# Fitting a nanobody to a MoaD/ThiS family protein

How does a binder cover exposed hydrophobic side chains when charged ones sit right beside them? This site on a MoaD/ThiS family protein from a Bacteroidota bacterium poses that problem, mixing greasy strands, a basic loop and a tail rich in proline and glycine.

Target sequence: MSIQVKLFGPLVDAAGKAEIKIKDIEDTFSLKQEILCQYPAMKDFIFLISVNRKIVKENSTLKSGDEIALLPPFAGG

Starting nanobody: QVQLQESGGGLVQAGGSLRLSCAASGRTFLVLLVGWFRQAPGKEREFVAAVNLYEDGTYYADSVKGRFTISRDNAKNTVFLQMNSLKPEDTAVYYCAGAETMDETTDPSDYDYWGKGTQVTVSS

The predicted pose of the binder on its target:
Amino acid sequence: MSIQVKLFGPLVDAAGKAEIKIKDIEDTFSLKQEILCQYPAMKDFIFLISVNRKIVKENSTLKSGDEIALLPPFAGG
Amino acid sequence: QVQLQESGGGLVQAGGSLRLSCAASGRTFLVLLVGWFRQAPGKEREFVAAVNLYEDGTYYADSVKGRFTISRDNAKNTVFLQMNSLKPEDTAVYYCAGAETMDETTDPSDYDYWGKGTQVTVSS
């Protein structure tokens, strides 16, 4: 099963592209670990994960066709 | 929590312009969508415009298309509503609202955070 992950902000620069594909991942915790393994530069960033356009705040099961985004925070005040 | 603060309201003659600001503070990265709503006396709160903060998509009510523009600053902590060609029918309290979803929505119940509102009065 393949998962498409959209990147935003400085994560695009860290990965060199705006979207990445990750295979054989069953939940958001494993997804994050695999992404940081493939793109170590992202370890320096804080970001949230969204599944199907809504923020997930805890480990969530993934299924084929889910849309994932990594959302770095806006610069704050 | 997220705090939203509107500013820029006031009295303006028909045909004039105003720019509203919505400043966000607190846990602002929880806000994925910012919308503007308005409520005239005796009427229900109605959708005006929204911007998706990550995909930059903008959405407008038909009654304001071509006259109002939603935008945001480089820091993305402030969202603006530029209101041109104002009409007496635009008179209302304008509310800034934030949502933890990127889904396009005009339903006030889908918005999690609300400002206290700013009065806009358009005289003829």

All complexes here are modeled, and all binding outcomes are predictions drawn from those models. Numbering is sequential along each chain, without an antibody scheme. Each variant is built on and compared with the template, the best design so far.

## E55K

The binder's Glu55, in CDR2, forms salt bridges with target Lys6 and Arg53, rests on Phe8 and lies near the like-charged Glu67. Lysine is predicted to be severely damaging, and no reliable pose emerges. The reversed charge probably repels both former salt-bridge partners.

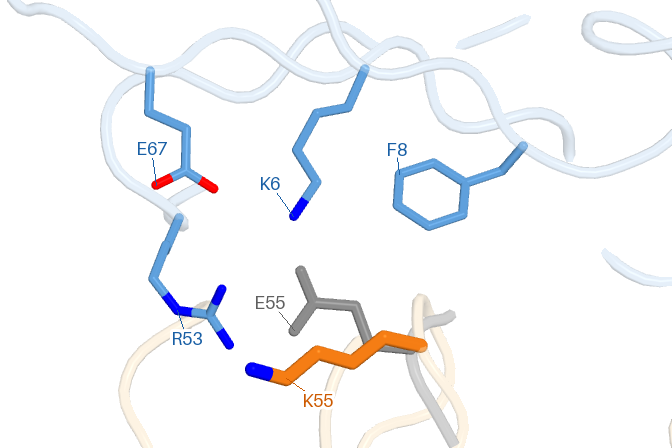
E55K laid onto the template's pose near target Lys6, Phe8, Arg53 and Glu67, with the old side chain gray, the new one orange and target residues blue. Throughout, dashed lines are the polar contacts of just the one model drawn; the text goes by what most predictions agree on, which may be fewer bonds.

## L32A

In CDR1, Leu32 lies against target Ile55 and Leu71. Alanine is superior by the score, and this variant becomes the template. Ala32 only grazes Ile55, but the nanobody shifts: its Ala24, Phe29 and Leu30 gain contacts with target Phe74, Ala75 and Leu48, respectively, while its Tyr54 leaves Phe74. Removing bulk may let the binder settle more comfortably.

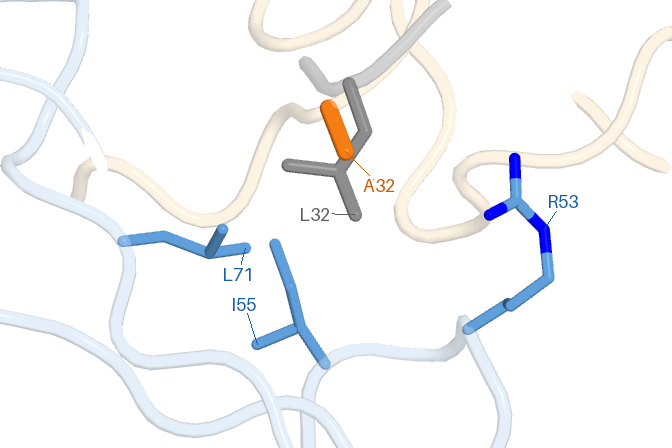
L32A with target Arg53, Ile55 and Leu71.

## A32Y

Tyrosine now replaces Ala32, which just brushes target Ile55. The variant is far inferior by the score and has no dependable pose. With alanine ahead of both leucine and tyrosine, space here appears limited.

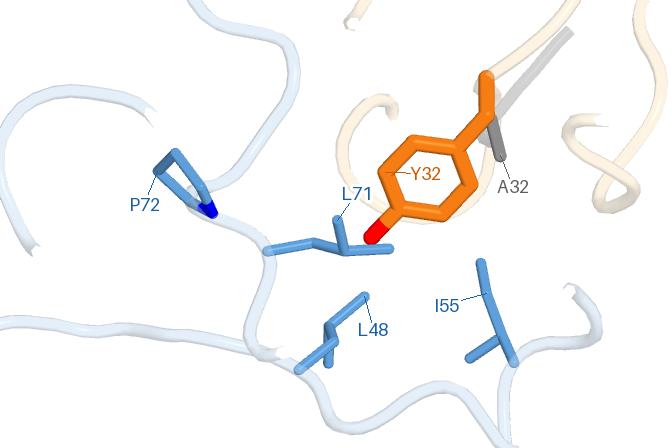
A32Y with target Leu48, Ile55, Leu71 and Pro72.

## L53S/Y54R/D103S

The binder's Leu53 contacts target Phe74. Its Tyr54 covers target Phe8, Leu71 and Pro72 and hydrogen-bonds to the Pro72 backbone, while Asp103 in CDR3 forms a salt bridge with target Arg53. Replacing all three is predicted to be highly damaging, leaving the pose uncertain. Lost hydrophobic cover and lost charge pairing could both contribute.

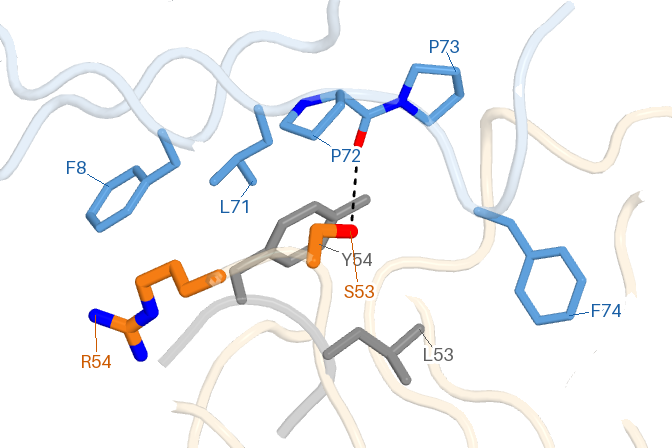
Y54R and L53S with target Phe8, Leu71, Pro72, Pro73 and Phe74.

## E55L

In this template, Glu55 still touches target Phe8 and pairs with Arg53. By the score, leucine is much inferior, and the complex cannot be placed with confidence. Leucine could suit the phenylalanine, so this result and E55K together suggest that the negative charge matters.

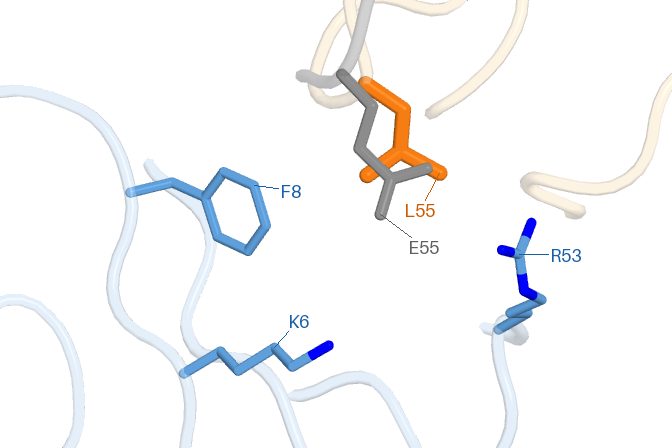
E55L with target Lys6, Phe8 and Arg53.

## E100D

Glu100 in CDR3 makes a backbone-to-backbone hydrogen bond with target Ile55 and a salt bridge with Lys57. Shortening it is predicted to be advantageous, so Asp100 joins Ala32 in the template. Aspartate keeps both interactions and also nestles against target Lys54 and Ile55, while the binder's Glu55 is no longer close to target Glu67. The shorter acid may hold the same salt bridge with less flexibility to give up.

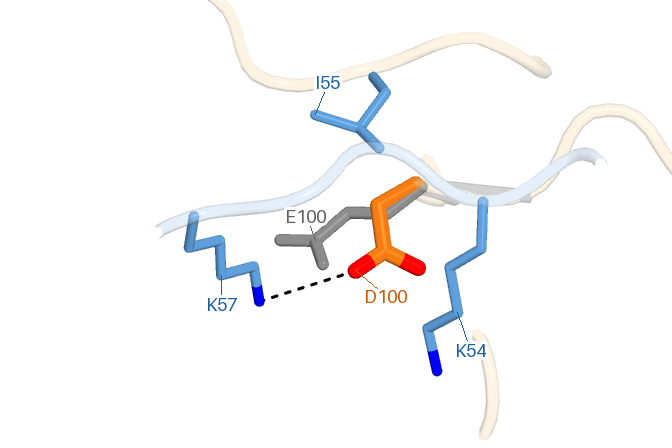
E100D with target Lys54, Ile55 and Lys57.

## D103Y

The binder's Asp103 leans on target Arg53 and pairs with its charge. Tyrosine is predicted to be strongly damaging, with no credible pose. An aromatic ring can stack on arginine, but here that apparently cannot replace the salt bridge.

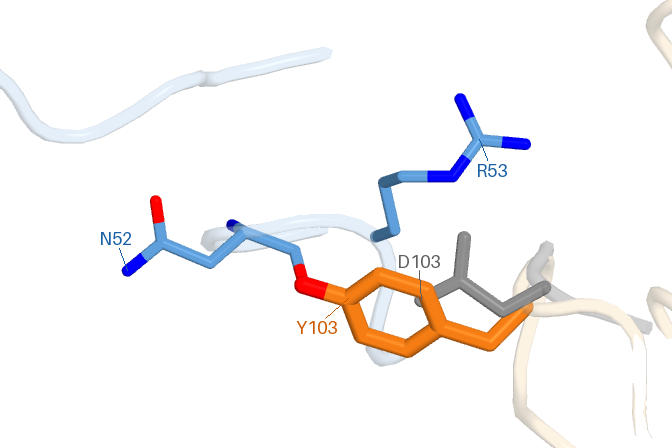
D103Y with target Asn52 and Arg53.

## D112E

Asp112, later in CDR3, hardly reaches target Lys57. Glutamate is predicted to be tolerated, scoring about level, and is not carried forward. It does form a salt bridge with Lys57, which may add little because the binder's Asp100 already pairs with that lysine.

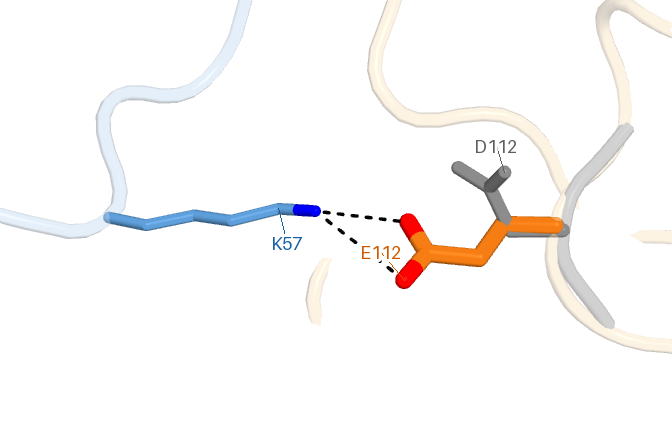
D112E with target Lys57.

## D103L

Leucine is next in place of Asp103, the partner of target Arg53. This variant is far inferior by the score and yields no trustworthy pose. Leucine is branched like aspartate and much smaller than tyrosine, which points to the missing charge as the likely shared cause.

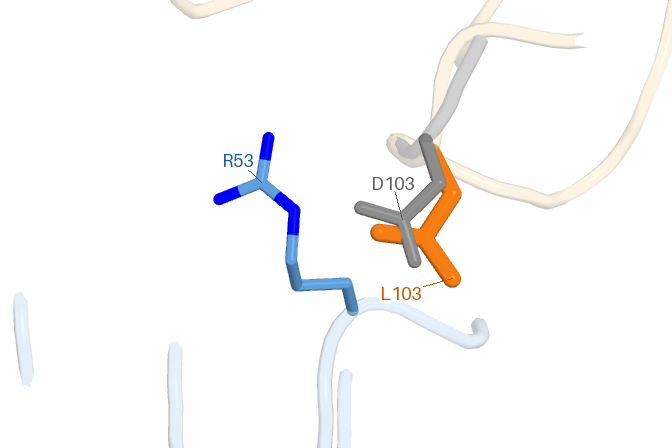
D103L with target Arg53.

## G26R/Y54M/D100G

Gly26 in CDR1 skims target Gly76 and Gly77, Tyr54 covers the target's Phe8 patch, and Asp100 grips the Lys54–Lys57 stretch. The combination is predicted to be damaging. Arg26 finds no lasting contact, Met54 keeps the packing without the hydrogen bond, and Gly100 retains only its backbone bond. Contacts with the target's tail also rearrange, so no single mutation can be blamed.

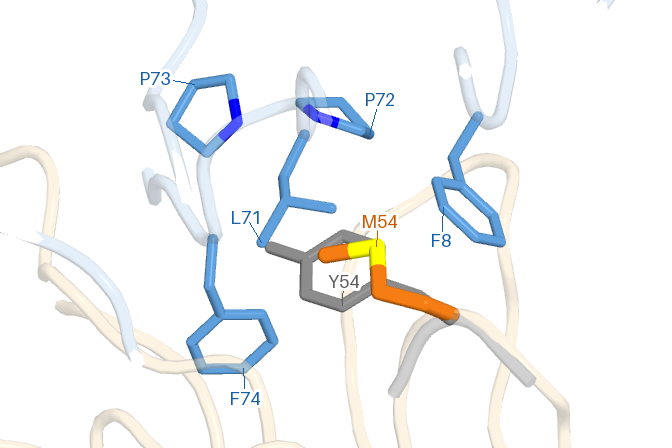
Y54M with target Phe8, Leu71, Pro72, Pro73 and Phe74.

## Y54L

This time Tyr54 changes alone, at its seat on target Phe8, Leu71 and Pro72. Leucine is predicted to be severely damaging, and the pose is unresolved. Hydrophobicity alone seems insufficient, since leucine offers neither tyrosine's reach nor a hydroxyl for the Pro72 backbone.

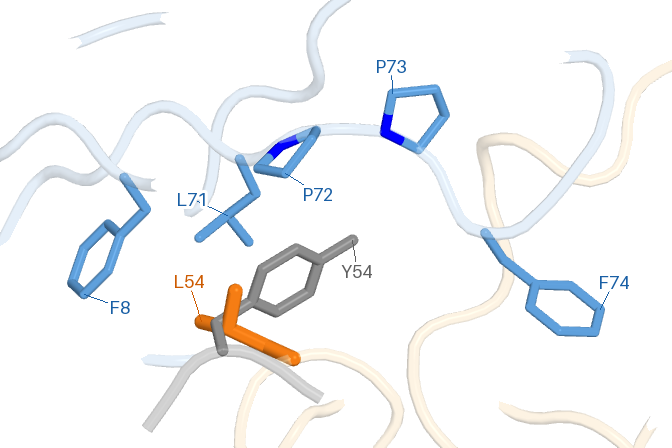
Y54L with target Phe8, Leu71, Pro72, Pro73 and Phe74.

## Y54V

Valine is a still smaller replacement for Tyr54 on the same patch. It is inferior by the score, by a wide margin. Val54 touches target Phe8 and Leu71 but loses both the packing and the hydrogen bond to Pro72, probably because it is too short. A new bond from the binder's Asn77 to the target's Ala75 backbone does not compensate.

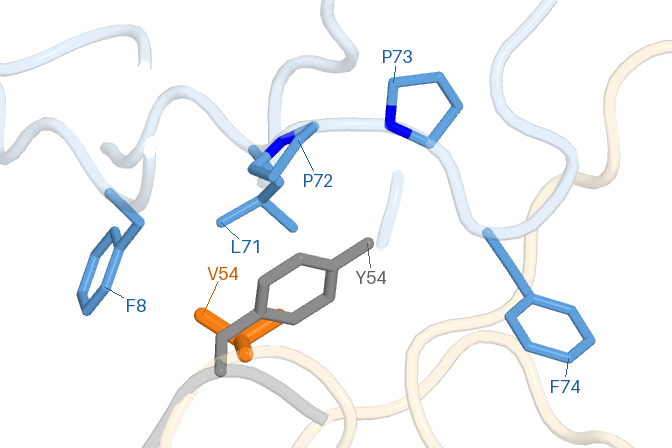
Y54V with target Phe8, Leu71, Pro72, Pro73 and Phe74.

## T28N/Y54W/M102W

The binder's Thr28 lightly touches target Leu48, Tyr54 sits on its patch, and Met102 rests on target Arg53, hydrogen-bonding to it through the backbone. Together these mutations are predicted to be highly damaging, and no convincing pose is found. Two tryptophans may overcrowd the interface, though their effects cannot be separated.

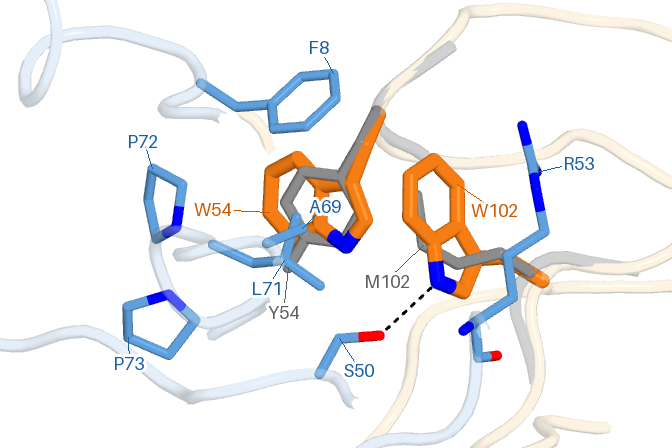
M102W and Y54W with target Phe8, Ser50, Arg53, Ala69, Leu71, Pro72 and Pro73.

## T101K

Thr101 in CDR3 makes only glancing contact with target Arg53 and Lys54. By the score, lysine is inferior. The contacts stay just as faint and do not explain the drop, though a positive charge beside two basic residues is plausibly unfavorable.

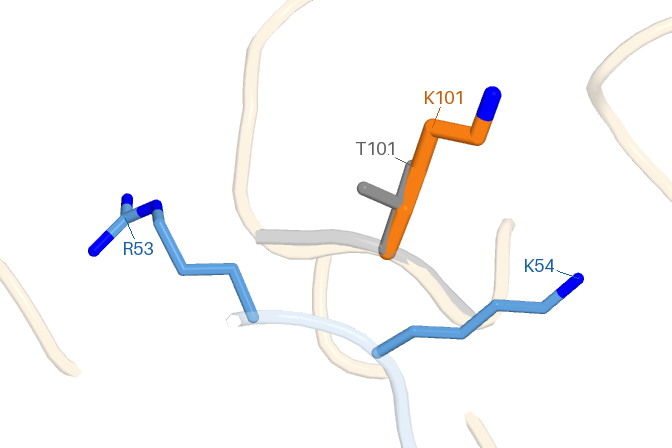
T101K with target Arg53 and Lys54.

## D100L

The binder's Asp100 lies along target Lys54 and Ile55 and pairs with Lys57. Leucine is predicted to be damaging. It preserves the packing and the backbone bond, so the lost salt bridge is the likeliest cause, although the binder's Val79 also slips off target Phe74.

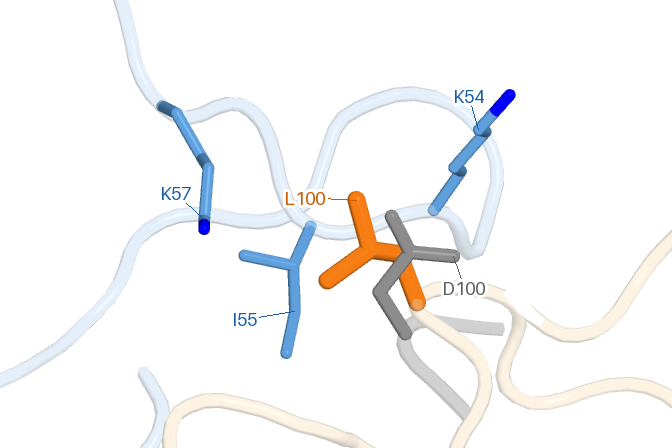
D100L with target Lys54, Ile55 and Lys57.

## G26S/Y54F/D100E

These mutations affect Gly26 beside the target's tail, Tyr54 at the Pro72 backbone and Asp100 at Lys57. The variant is far inferior by the score. Ser26 gains a backbone bond to target Gly76, Glu100 keeps aspartate's contacts, and Phe54 packs like tyrosine without its hydrogen bond. The missing hydroxyl is a suspect, but the variant also undoes E100D and rearranges contacts with the tail.

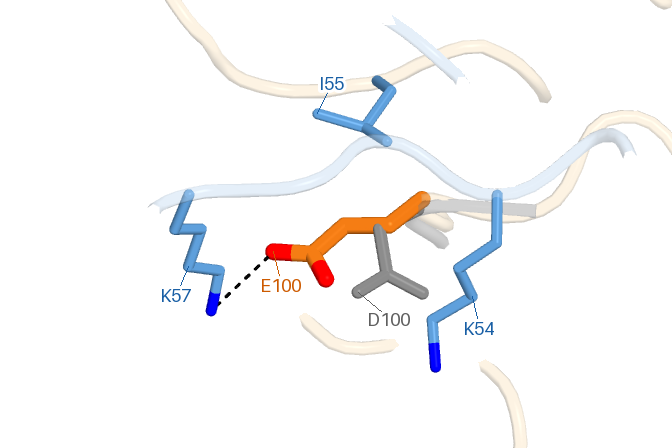
D100E with target Lys54, Ile55 and Lys57.

## L30F/N52Q/L53I

Leu30 in CDR1 contacts target Leu48, Ile55 and Lys57. In CDR2, Asn52 grazes target Arg53 and Leu53 touches Phe74. The trio is predicted to be advantageous and becomes the template.

Phe30 spreads across target Ile46, Phe47, Leu48, Pro72 and Pro73, while Gln52 and Ile53 keep their predecessors' contacts. The binder's Phe29 gains backbone bonds to target Phe74 and Ala75, and its Met102 loses one bond to Arg53. The ring's broad hydrophobic contact is an appealing explanation, but no variant isolates it.

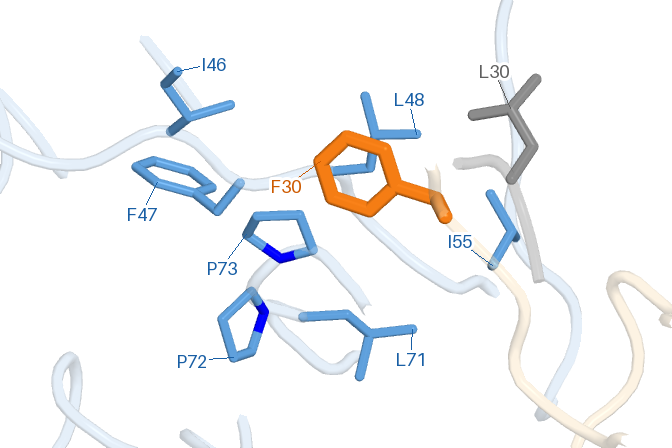
L30F with target Ile46, Phe47, Leu48, Ile55, Leu71, Pro72 and Pro73.

## The resulting design

The best design overall carries L30F/L32A/N52Q/L53I/E100D. It is far superior to the start by the score, and its interface is modeled with confidence.

Final nanobody: QVQLQESGGGLVQAGGSLRLSCAASGRTFFVALVGWFRQAPGKEREFVAAVQIYEDGTYYADSVKGRFTISRDNAKNTVFLQMNSLKPEDTAVYYCAGADTMDETTDPSDYDYWGKGTQVTVSS

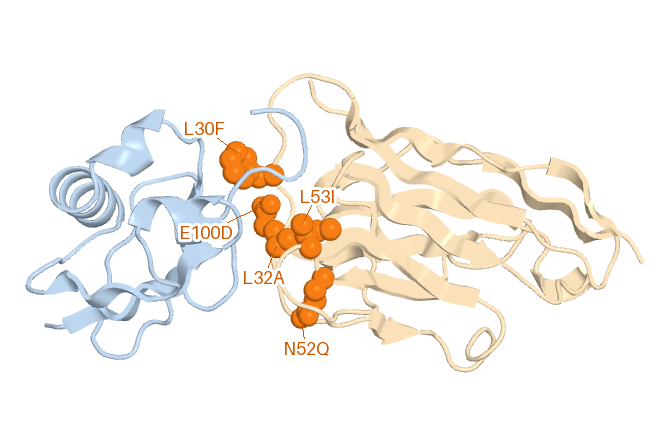
The whole final complex, with the target pale blue, the binder pale orange and side chains that differ from the start shown as orange spheres.

## What this target wants

The predictions favor acids facing the basic loop: binder Glu55 and Asp103 at target Arg53, and Asp100 at Lys57. Backbone hydrogen bonds from binder positions 100 and 102 also hold this loop.

On the hydrophobic side, they favor Tyr54 over target Phe8, Leu71 and Pro72, where it supplies both a ring and a hydrogen bond, and a small residue at binder position 32. The best design also places Phe30 between the target's Ile46–Leu48 segment and its tail. It surrounds target Phe74 with binder Ala24, Phe29, Val31, Ile53, Asn77 and Val79.

The models argue against removing those three acids, placing lysine at binder position 55 or 101, adding bulk at 32, or trading Tyr54 for a smaller aliphatic side chain.